Q: The target is a DUF2059 domain-containing protein from Burkholderiales: MKHWLAALFLLTALSARAEPPSDASITALMTVTKMEALVGSLGTQLEQTIRLGMETAARDKPLTADQRKFLEIAPARLALAFREEFTWARLQPVYAQIYRDSFDQAEIDGMLAFYATPAGRATIDKMPVVIQQSMLATQRLMQTAMPRVQAAMHEALREAGLPVPQ

The starting minibinder is: MRRRFRRSRRRSLEELVAALDRLGEVLDAVVIYIGVNLSQHFFPPPDDDPPTSAILAGSSRDLLVRAFAKFFDLILDRMDELEERRRRRR

Predicted starting complex, target first:
């Protein structure tokens, strides 16, 4: 009798899941973390990224008049198409479901409590700057490594009997 | 004659597949770029590993730039091929 009850309790405890988070708490988390504004900012940055890809492809190429006209028009048209697909209205339900699948209610409540602290607010307000400064620092590190990477590439080409670019 | 027609249709299909592949790479890179930026916005890097977070963010942007570069390269190459075909017909 006692061992059977302990086994049943253990089985139910192993099968128990934490409470799924409410839609209201997920919406509150997305609001306090300013997710809608982030999505808008990524849309703006996407056009700049498309233009950089275009410029990379066109670098040092003789372009016809038709090719030049296409490159003047295409980035804005592509950026518009992506912004129309990656709107907050379309992304919000997708990310809400990811939160439902990834966290329980206690974890969402913990995140909301954290973001209400001065440190949590600082994270929200300052993370874009931290990411930007981190990316710049990483680029500087890669630039100081570039001579070593280039020398290694030249040596590999030379050992393979291939032309070494200047 | 009929073989020439079938070869032309096959080449057009191969060009379409290549364009779809480049577009797929662009879409995958956009997903990674958005996901990395959202992840780092909501889940700041561990106190002991900020450089890893910056490398991942920079890598996702570079991936997207390269995907678009490949996409535009394909389009420019196709425009060159179409112009060459026009010149051959006069």

A: All structures and binding outcomes here are computed, not measured.

Q: Rate these binder substitutions together: tyrosine 33 to glutamine, glutamine 40 to isoleucine, proline 50 to tyrosine and methionine 79 to arginine. Helps, hurts, or neutral?

A: Hurts, by prediction, so the starting design remains the reference. There, Tyr33 touches target Leu42 and hydrogen-bonds to Gln45, while binder Met79 lies against target Asp66, Gln67 and Phe70. The mutant cannot be placed reliably, leaving the cause unclear.

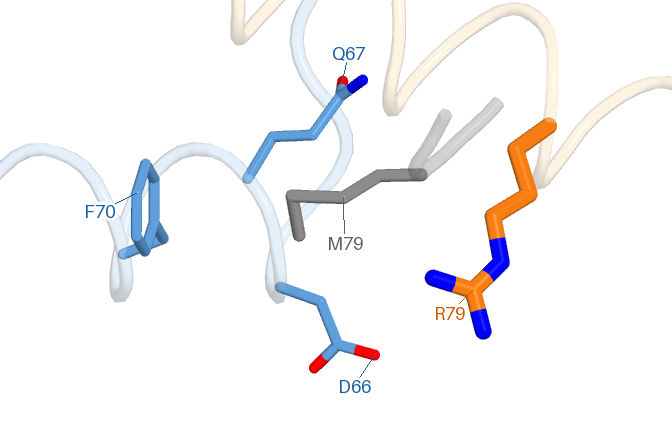
Methionine 79 to arginine, overlaid on the reference pose, with the old side chain gray, the new orange, and target Asp66, Gln67 and Phe70 blue. Only one of the repeated predictions is pictured each time, with dashes for its possible hydrogen bonds; the text follows the consensus of the predictions, so the two can differ.

Q: Would you expect leucine 38 to lysine with phenylalanine 42 to methionine to help engagement?

A: No, they should hinder it, and no dependable binding mode emerges. Binder Leu38 sits among target Met35, Leu38, Leu42 and Tyr95, where burying a charge is probably costly. Replacing binder Phe42 may also contribute.

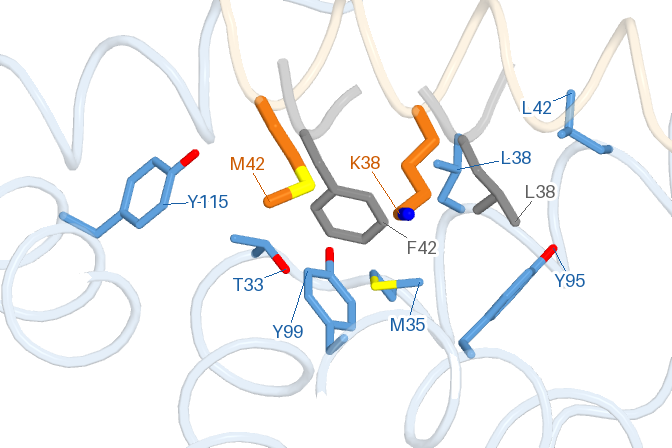
Leucine 38 to lysine and phenylalanine 42 to methionine, near target Met35 and Tyr95.

Q: Is the interaction likely to be reinforced by phenylalanine 42 to aspartate, leucine 64 to methionine and methionine 79 to alanine?

A: No, likely undermined, with uncertain docking. Aspartate puts charge where Phe42 meets target Thr33 and Met35, and alanine probably cannot reach target Phe70.

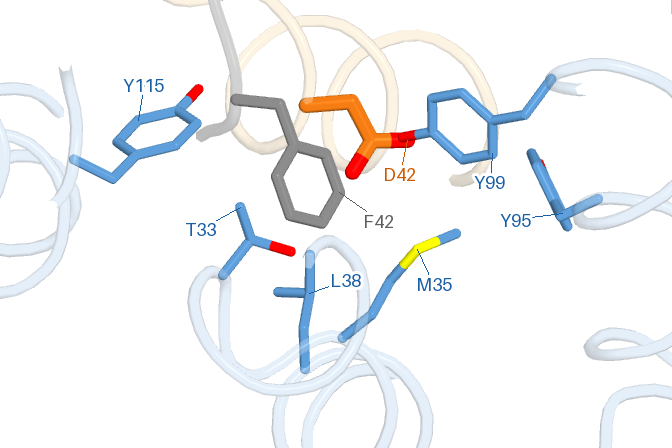
Phenylalanine 42 to aspartate, near target Thr33 and Met35.

Q: Classify binding after leucine 27 to glutamate and alanine 69 to leucine: increased, decreased, or unchanged?

A: Decreased, in the prediction, with no clear placement. Glutamate may suit target Phe82 poorly, and leucine may crowd target Gly53 and Thr56, where the small Ala69 fits.

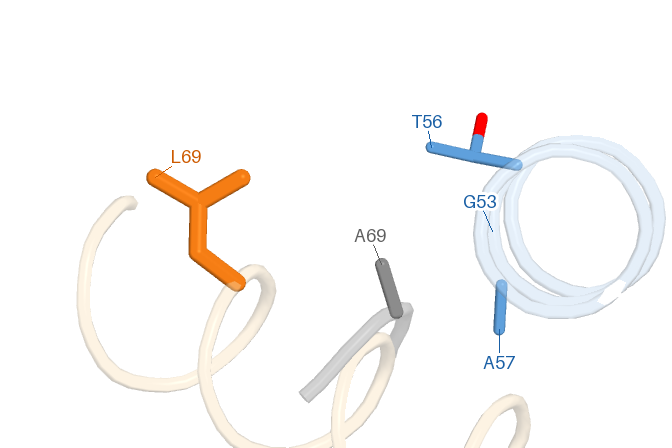
Alanine 69 to leucine, overlaid on the reference pose near target Gly53 and Thr56.

Q: How do you rate tyrosine 33 to phenylalanine alone?

A: It helps predicted binding and gives a new reference. The ring, on the binder's first helix, now rests against target Gln45 instead of hydrogen-bonding to it. The contacts do not explain the gain, though a hydroxyl may be unwelcome near target Leu42 and Leu46.

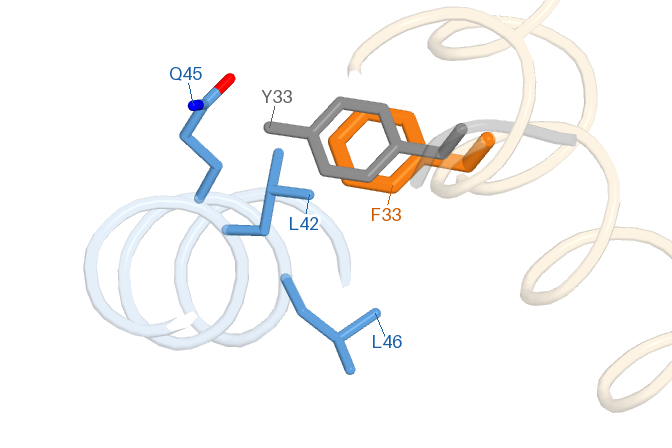
Tyrosine 33 to phenylalanine, beside target Leu42, Gln45 and Leu46.

Q: Should isoleucine 34 to tyrosine with alanine 57 to methionine help engagement?

A: Yes, they are expected to help, and both carry forward. Tyr34 keeps target Phe86 and adds Leu42. On the second helix, Ala57 only grazes target Met135, whereas Met57 settles against target Ile131. Their longer reach may outweigh binder Phe68 losing target Leu46.

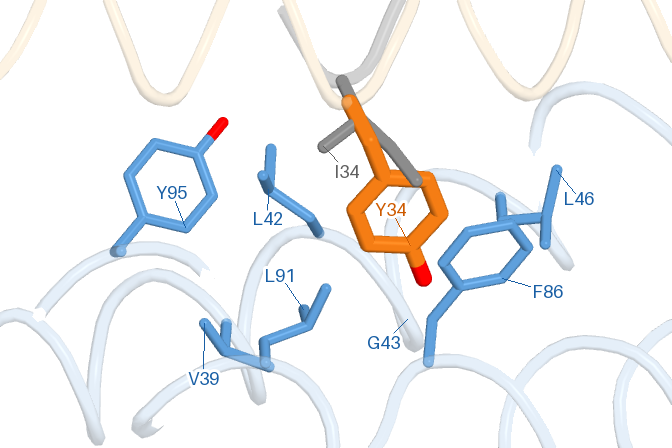
Isoleucine 34 to tyrosine, near target Leu42, Phe86 and Leu91.

Q: Is proline 50 to alanine likely to reinforce the interaction?

A: No, it likely leaves it as is, and proline stays. Pro50 only brushes target Val130 and Ser134, and alanine still brushes the latter, so little seems at stake.

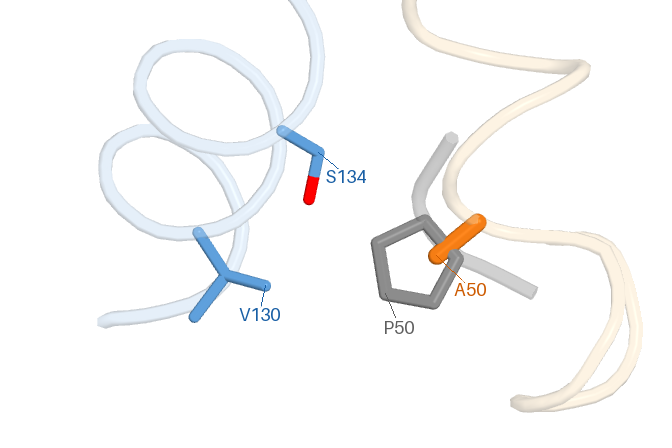
Proline 50 to alanine, beside target Val130 and Ser134.

Q: Classify the effect of leucine 27 to methionine, phenylalanine 33 to aspartate and methionine 57 to proline.

A: Predicted binding is greatly decreased, with no trustworthy pose. Aspartate replaces a ring lying against target Leu42 and Leu46 with a charge. Proline may distort the second helix and forfeit contact with target Ile131.

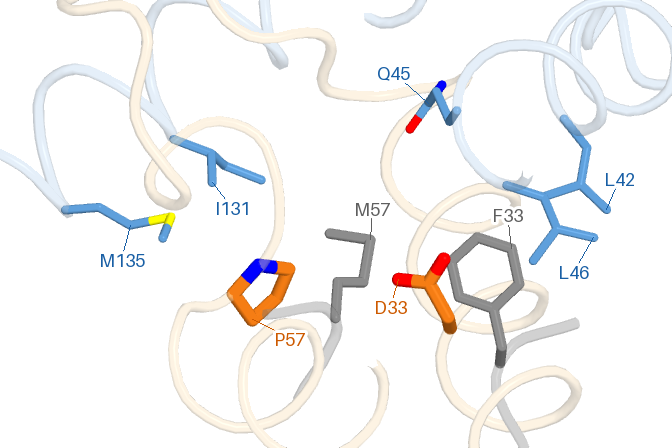
Phenylalanine 33 to aspartate and methionine 57 to proline, with target Leu42, Leu46 and Ile131.

Q: Rate phenylalanine 33 to methionine, phenylalanine 42 to valine, valine 65 to leucine and alanine 69 to histidine.

A: They hurt predicted binding badly, and the new contacts are unresolved. Val42 may be too short for target Met35 and Tyr99, and His69 too bulky beside target Gly53 and Thr56.

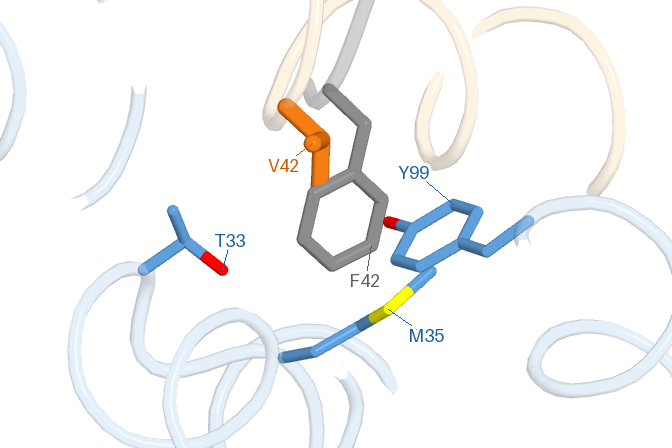
Phenylalanine 42 to valine, near target Thr33, Met35 and Tyr99.

Q: Would you expect phenylalanine 68 to valine with aspartate 73 to leucine to help?

A: Yes, they should help, and this mutant becomes the reference. Val68 keeps target Ile50 and trades Phe82 for Gly53 and Met54. Binder Leu73 stays against target Ala57 but gives up the salt bridge to target Lys61. The smaller valine may let the helix seat better, though neither substitution is tested alone.

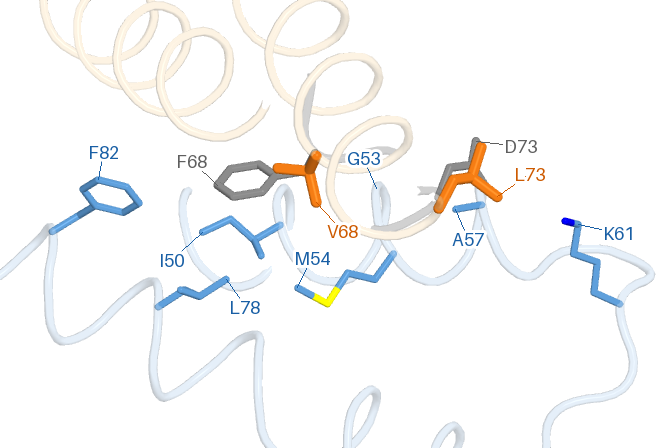
Phenylalanine 68 to valine and aspartate 73 to leucine, with target Ile50, Met54, Ala57 and Lys61.

Q: Are alanine 54 to isoleucine, leucine 64 to glycine and alanine 69 to glutamate likely to reinforce the interaction?

A: No, they likely undermine it severely, leaving no settled orientation. Ala54 faces target Ser134 and Met135, and Ala69 faces target Ala57, perhaps with little spare room. Glycine removes the side chain touching target Thr49 and tends to loosen helices.

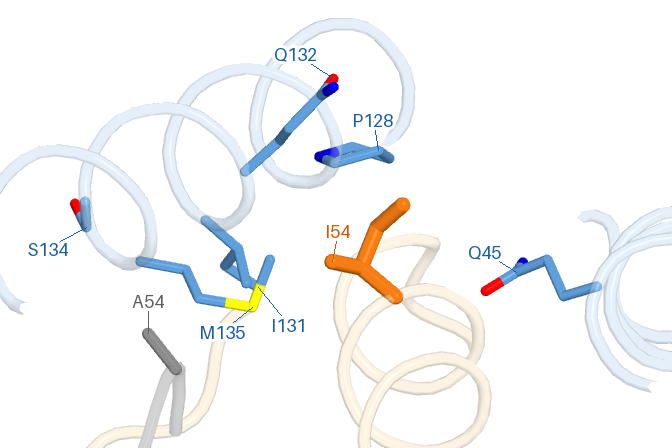
Alanine 54 to isoleucine, overlaid on the reference pose near target Ser134 and Met135.

Q: Classify the effect of leucine 38 to isoleucine, phenylalanine 42 to methionine and valine 65 to phenylalanine.

A: Computed binding is increased, and all three are kept. Ile38 retains target Leu42 and Tyr95 but loses target Leu38. Flexible Met42 keeps target Met35 and exchanges Thr33 for Tyr95 and Tyr99. Binder Phe65 extends beyond target Leu52 to Gly53 and Thr56, plausibly covering the flat spot that glycine leaves. Since Met42 is accepted here, lysine looks the likelier problem in their earlier pairing.

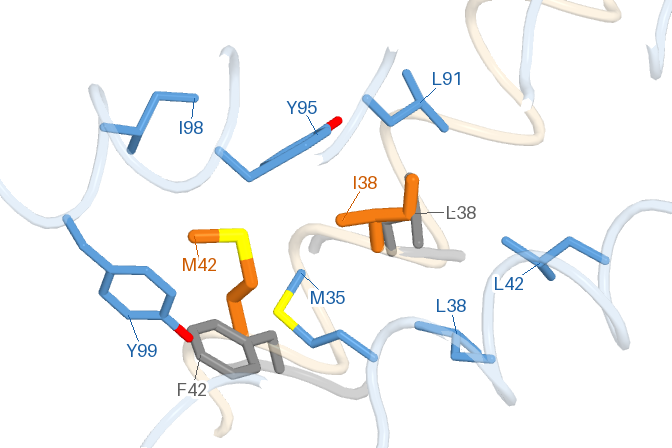
Leucine 38 to isoleucine and phenylalanine 42 to methionine, with target Met35, Leu42, Tyr95 and Tyr99.

Q: Rate valine 30 to glutamine, glycine 58 to isoleucine, leucine 73 to methionine and leucine 76 to threonine.

A: They hurt modelled binding sharply, with no reliable docking. Val30 nestles among target Leu46, Phe82 and Phe86, a setting probably too oily for glutamine. Threonine may fall short of Leu76's contacts with target Lys61, Leu63 and Gln67.

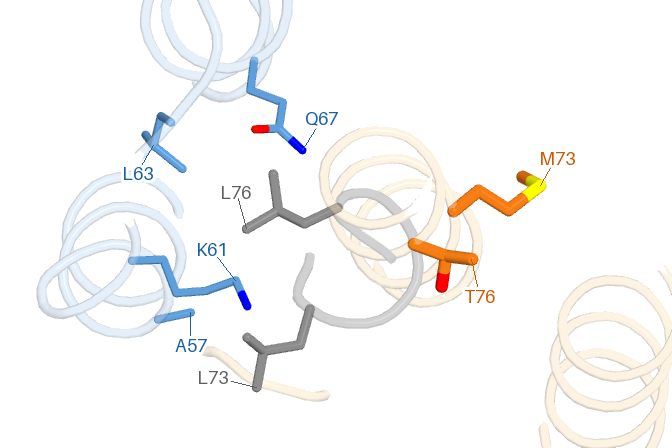
Leucine 73 to methionine and leucine 76 to threonine, overlaid on the reference pose near target Ala57 and Gln67.

Q: Should methionine 57 to leucine, leucine 64 to tryptophan, phenylalanine 72 to valine and leucine 73 to phenylalanine help engagement?

A: No, they are expected to hinder it greatly, and the pose is uncertain. Tryptophan may overfill Leu64's place against target Leu46 and Thr49, while valine probably cannot span target Met54, Phe70 and Leu71 as Phe72 does.

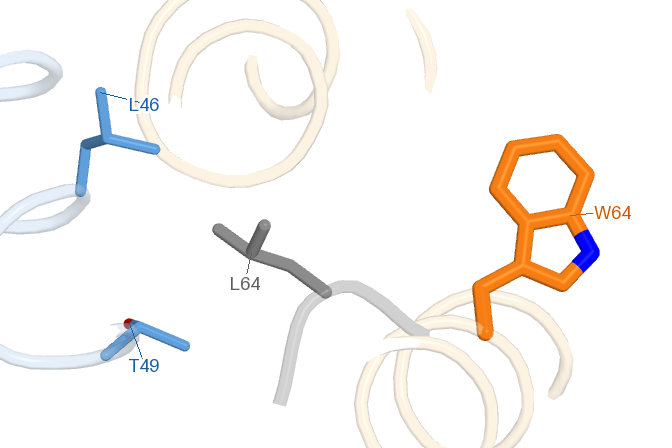
Leucine 64 to tryptophan, overlaid on the reference pose near target Leu46 and Thr49.

Q: Is the interaction likely to be reinforced by aspartate 80 to glutamate, leucine 82 to arginine and arginine 89 to leucine?

A: No, likely undermined. Asp80 hydrogen-bonds to target Gln67, which the longer glutamate merely skims. That may explain the loss, although the other positions, without lasting target contact, could act indirectly.

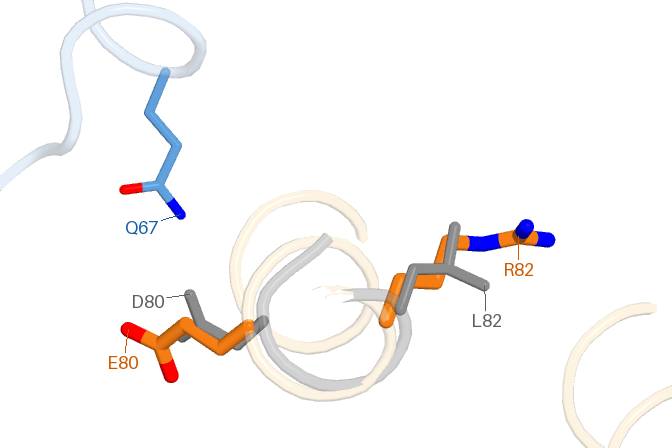
Aspartate 80 to glutamate and leucine 82 to arginine, with target Gln67.

Q: Classify the effect of arginine 22 to glutamine, isoleucine 55 to alanine, arginine 78 to tyrosine and glutamate 83 to arginine.

A: Predicted binding is increased, making this the reference. Arg83 newly reaches target Thr64, Ala55 drops the contact with target Thr138, and positions 22 and 78 have no consistent partner. Among other shifts, binder Tyr34 gains target Leu91 and binder Val68 loses target Met54. No single cause stands out.

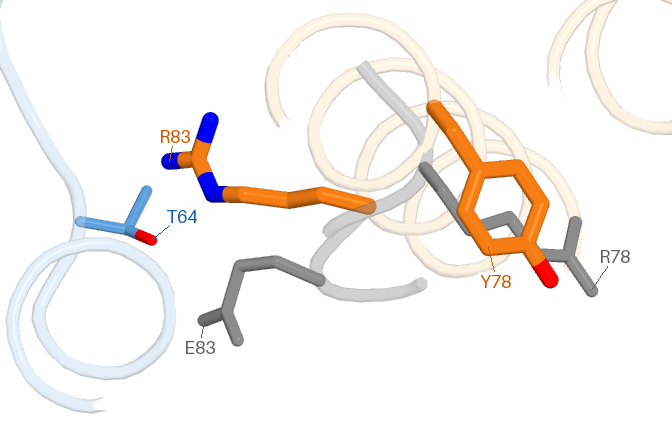
Glutamate 83 to arginine and arginine 78 to tyrosine, with target Thr64.

Q: Rate valine 31 to tryptophan, phenylalanine 33 to leucine and isoleucine 75 to tryptophan.

A: They hurt heavily, by prediction, and no convincing complex forms. Val31 already meets target Phe86, and Ile75 target Phe70, so tryptophans may clash. Leucine may also cover target Leu42, Gln45 and Leu46 less well than Phe33.

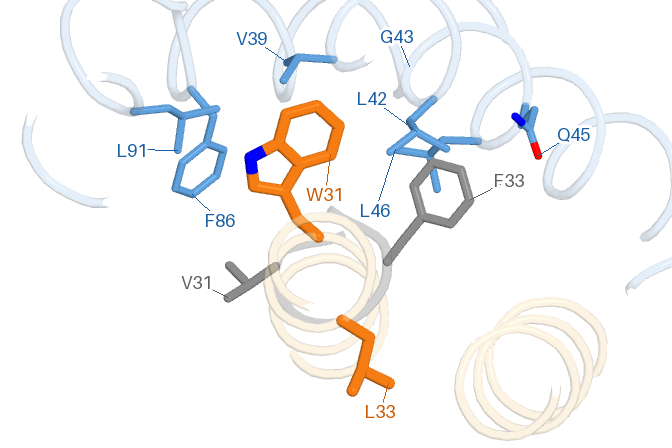
Valine 31 to tryptophan and phenylalanine 33 to leucine, near target Leu42, Leu46 and Phe86.

Q: Would you expect leucine 27 to alanine to help?

A: No, predicted engagement seems unaffected, so leucine stays. Alanine still touches target Phe82 while contacts elsewhere reshuffle, suggesting that this position needs little bulk.

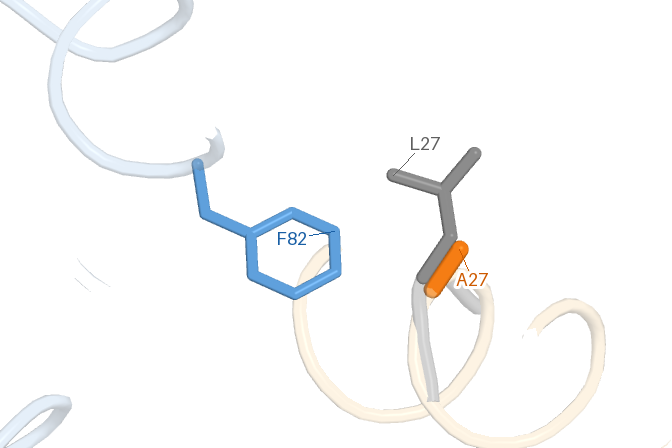
Leucine 27 to alanine, beside target Phe82.

Q: Which design comes out best overall?

A: The reference that introduces Arg83, with a confidently modelled interface and predicted binding far better than the start's: MRRRFRRSRRRSLEELVAALDQLGEVLDAVVIFYGVNISQHMFPPPDDDPPTSAALMGSSRDLLFRAVAKFFLLILDYMDELRERRRRRR

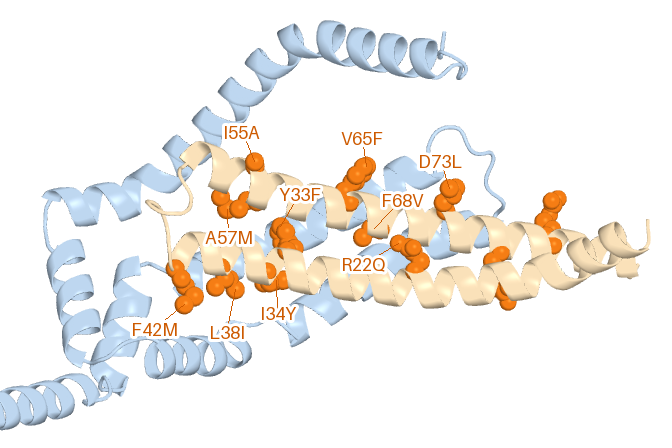
The final complex, with the target pale blue, the binder pale orange and side chains changed from the start as orange spheres.

Q: What does this target want from a binder?

A: The predictions favor a long, mostly hydrophobic face across two helices. On the first, small nonpolar Val30 and Val31 and aromatic Phe33 and Tyr34 cover target Leu42, Leu46, Phe82 and Phe86. Branched Ile38 and flexible Met42 serve the patch around target Tyr95.

On the second, Met57 reaches target Ile131 and Leu64 meets target Leu46. Aromatic Phe65 and compact Val68 and Ala69 surround target Gly53. Hydrophobic Phe72, Ile75, Leu76 and Met79 cover the region around target Phe70, and Asp80 hydrogen-bonds to target Gln67.

The predictions disfavor charge at binder positions 33, 38 and 42, polarity at 30, tryptophan at 31, 64 and 75, and enlarging Ala54 or Ala69. Those cautions are inferences, since each comes from mutants with several substitutions.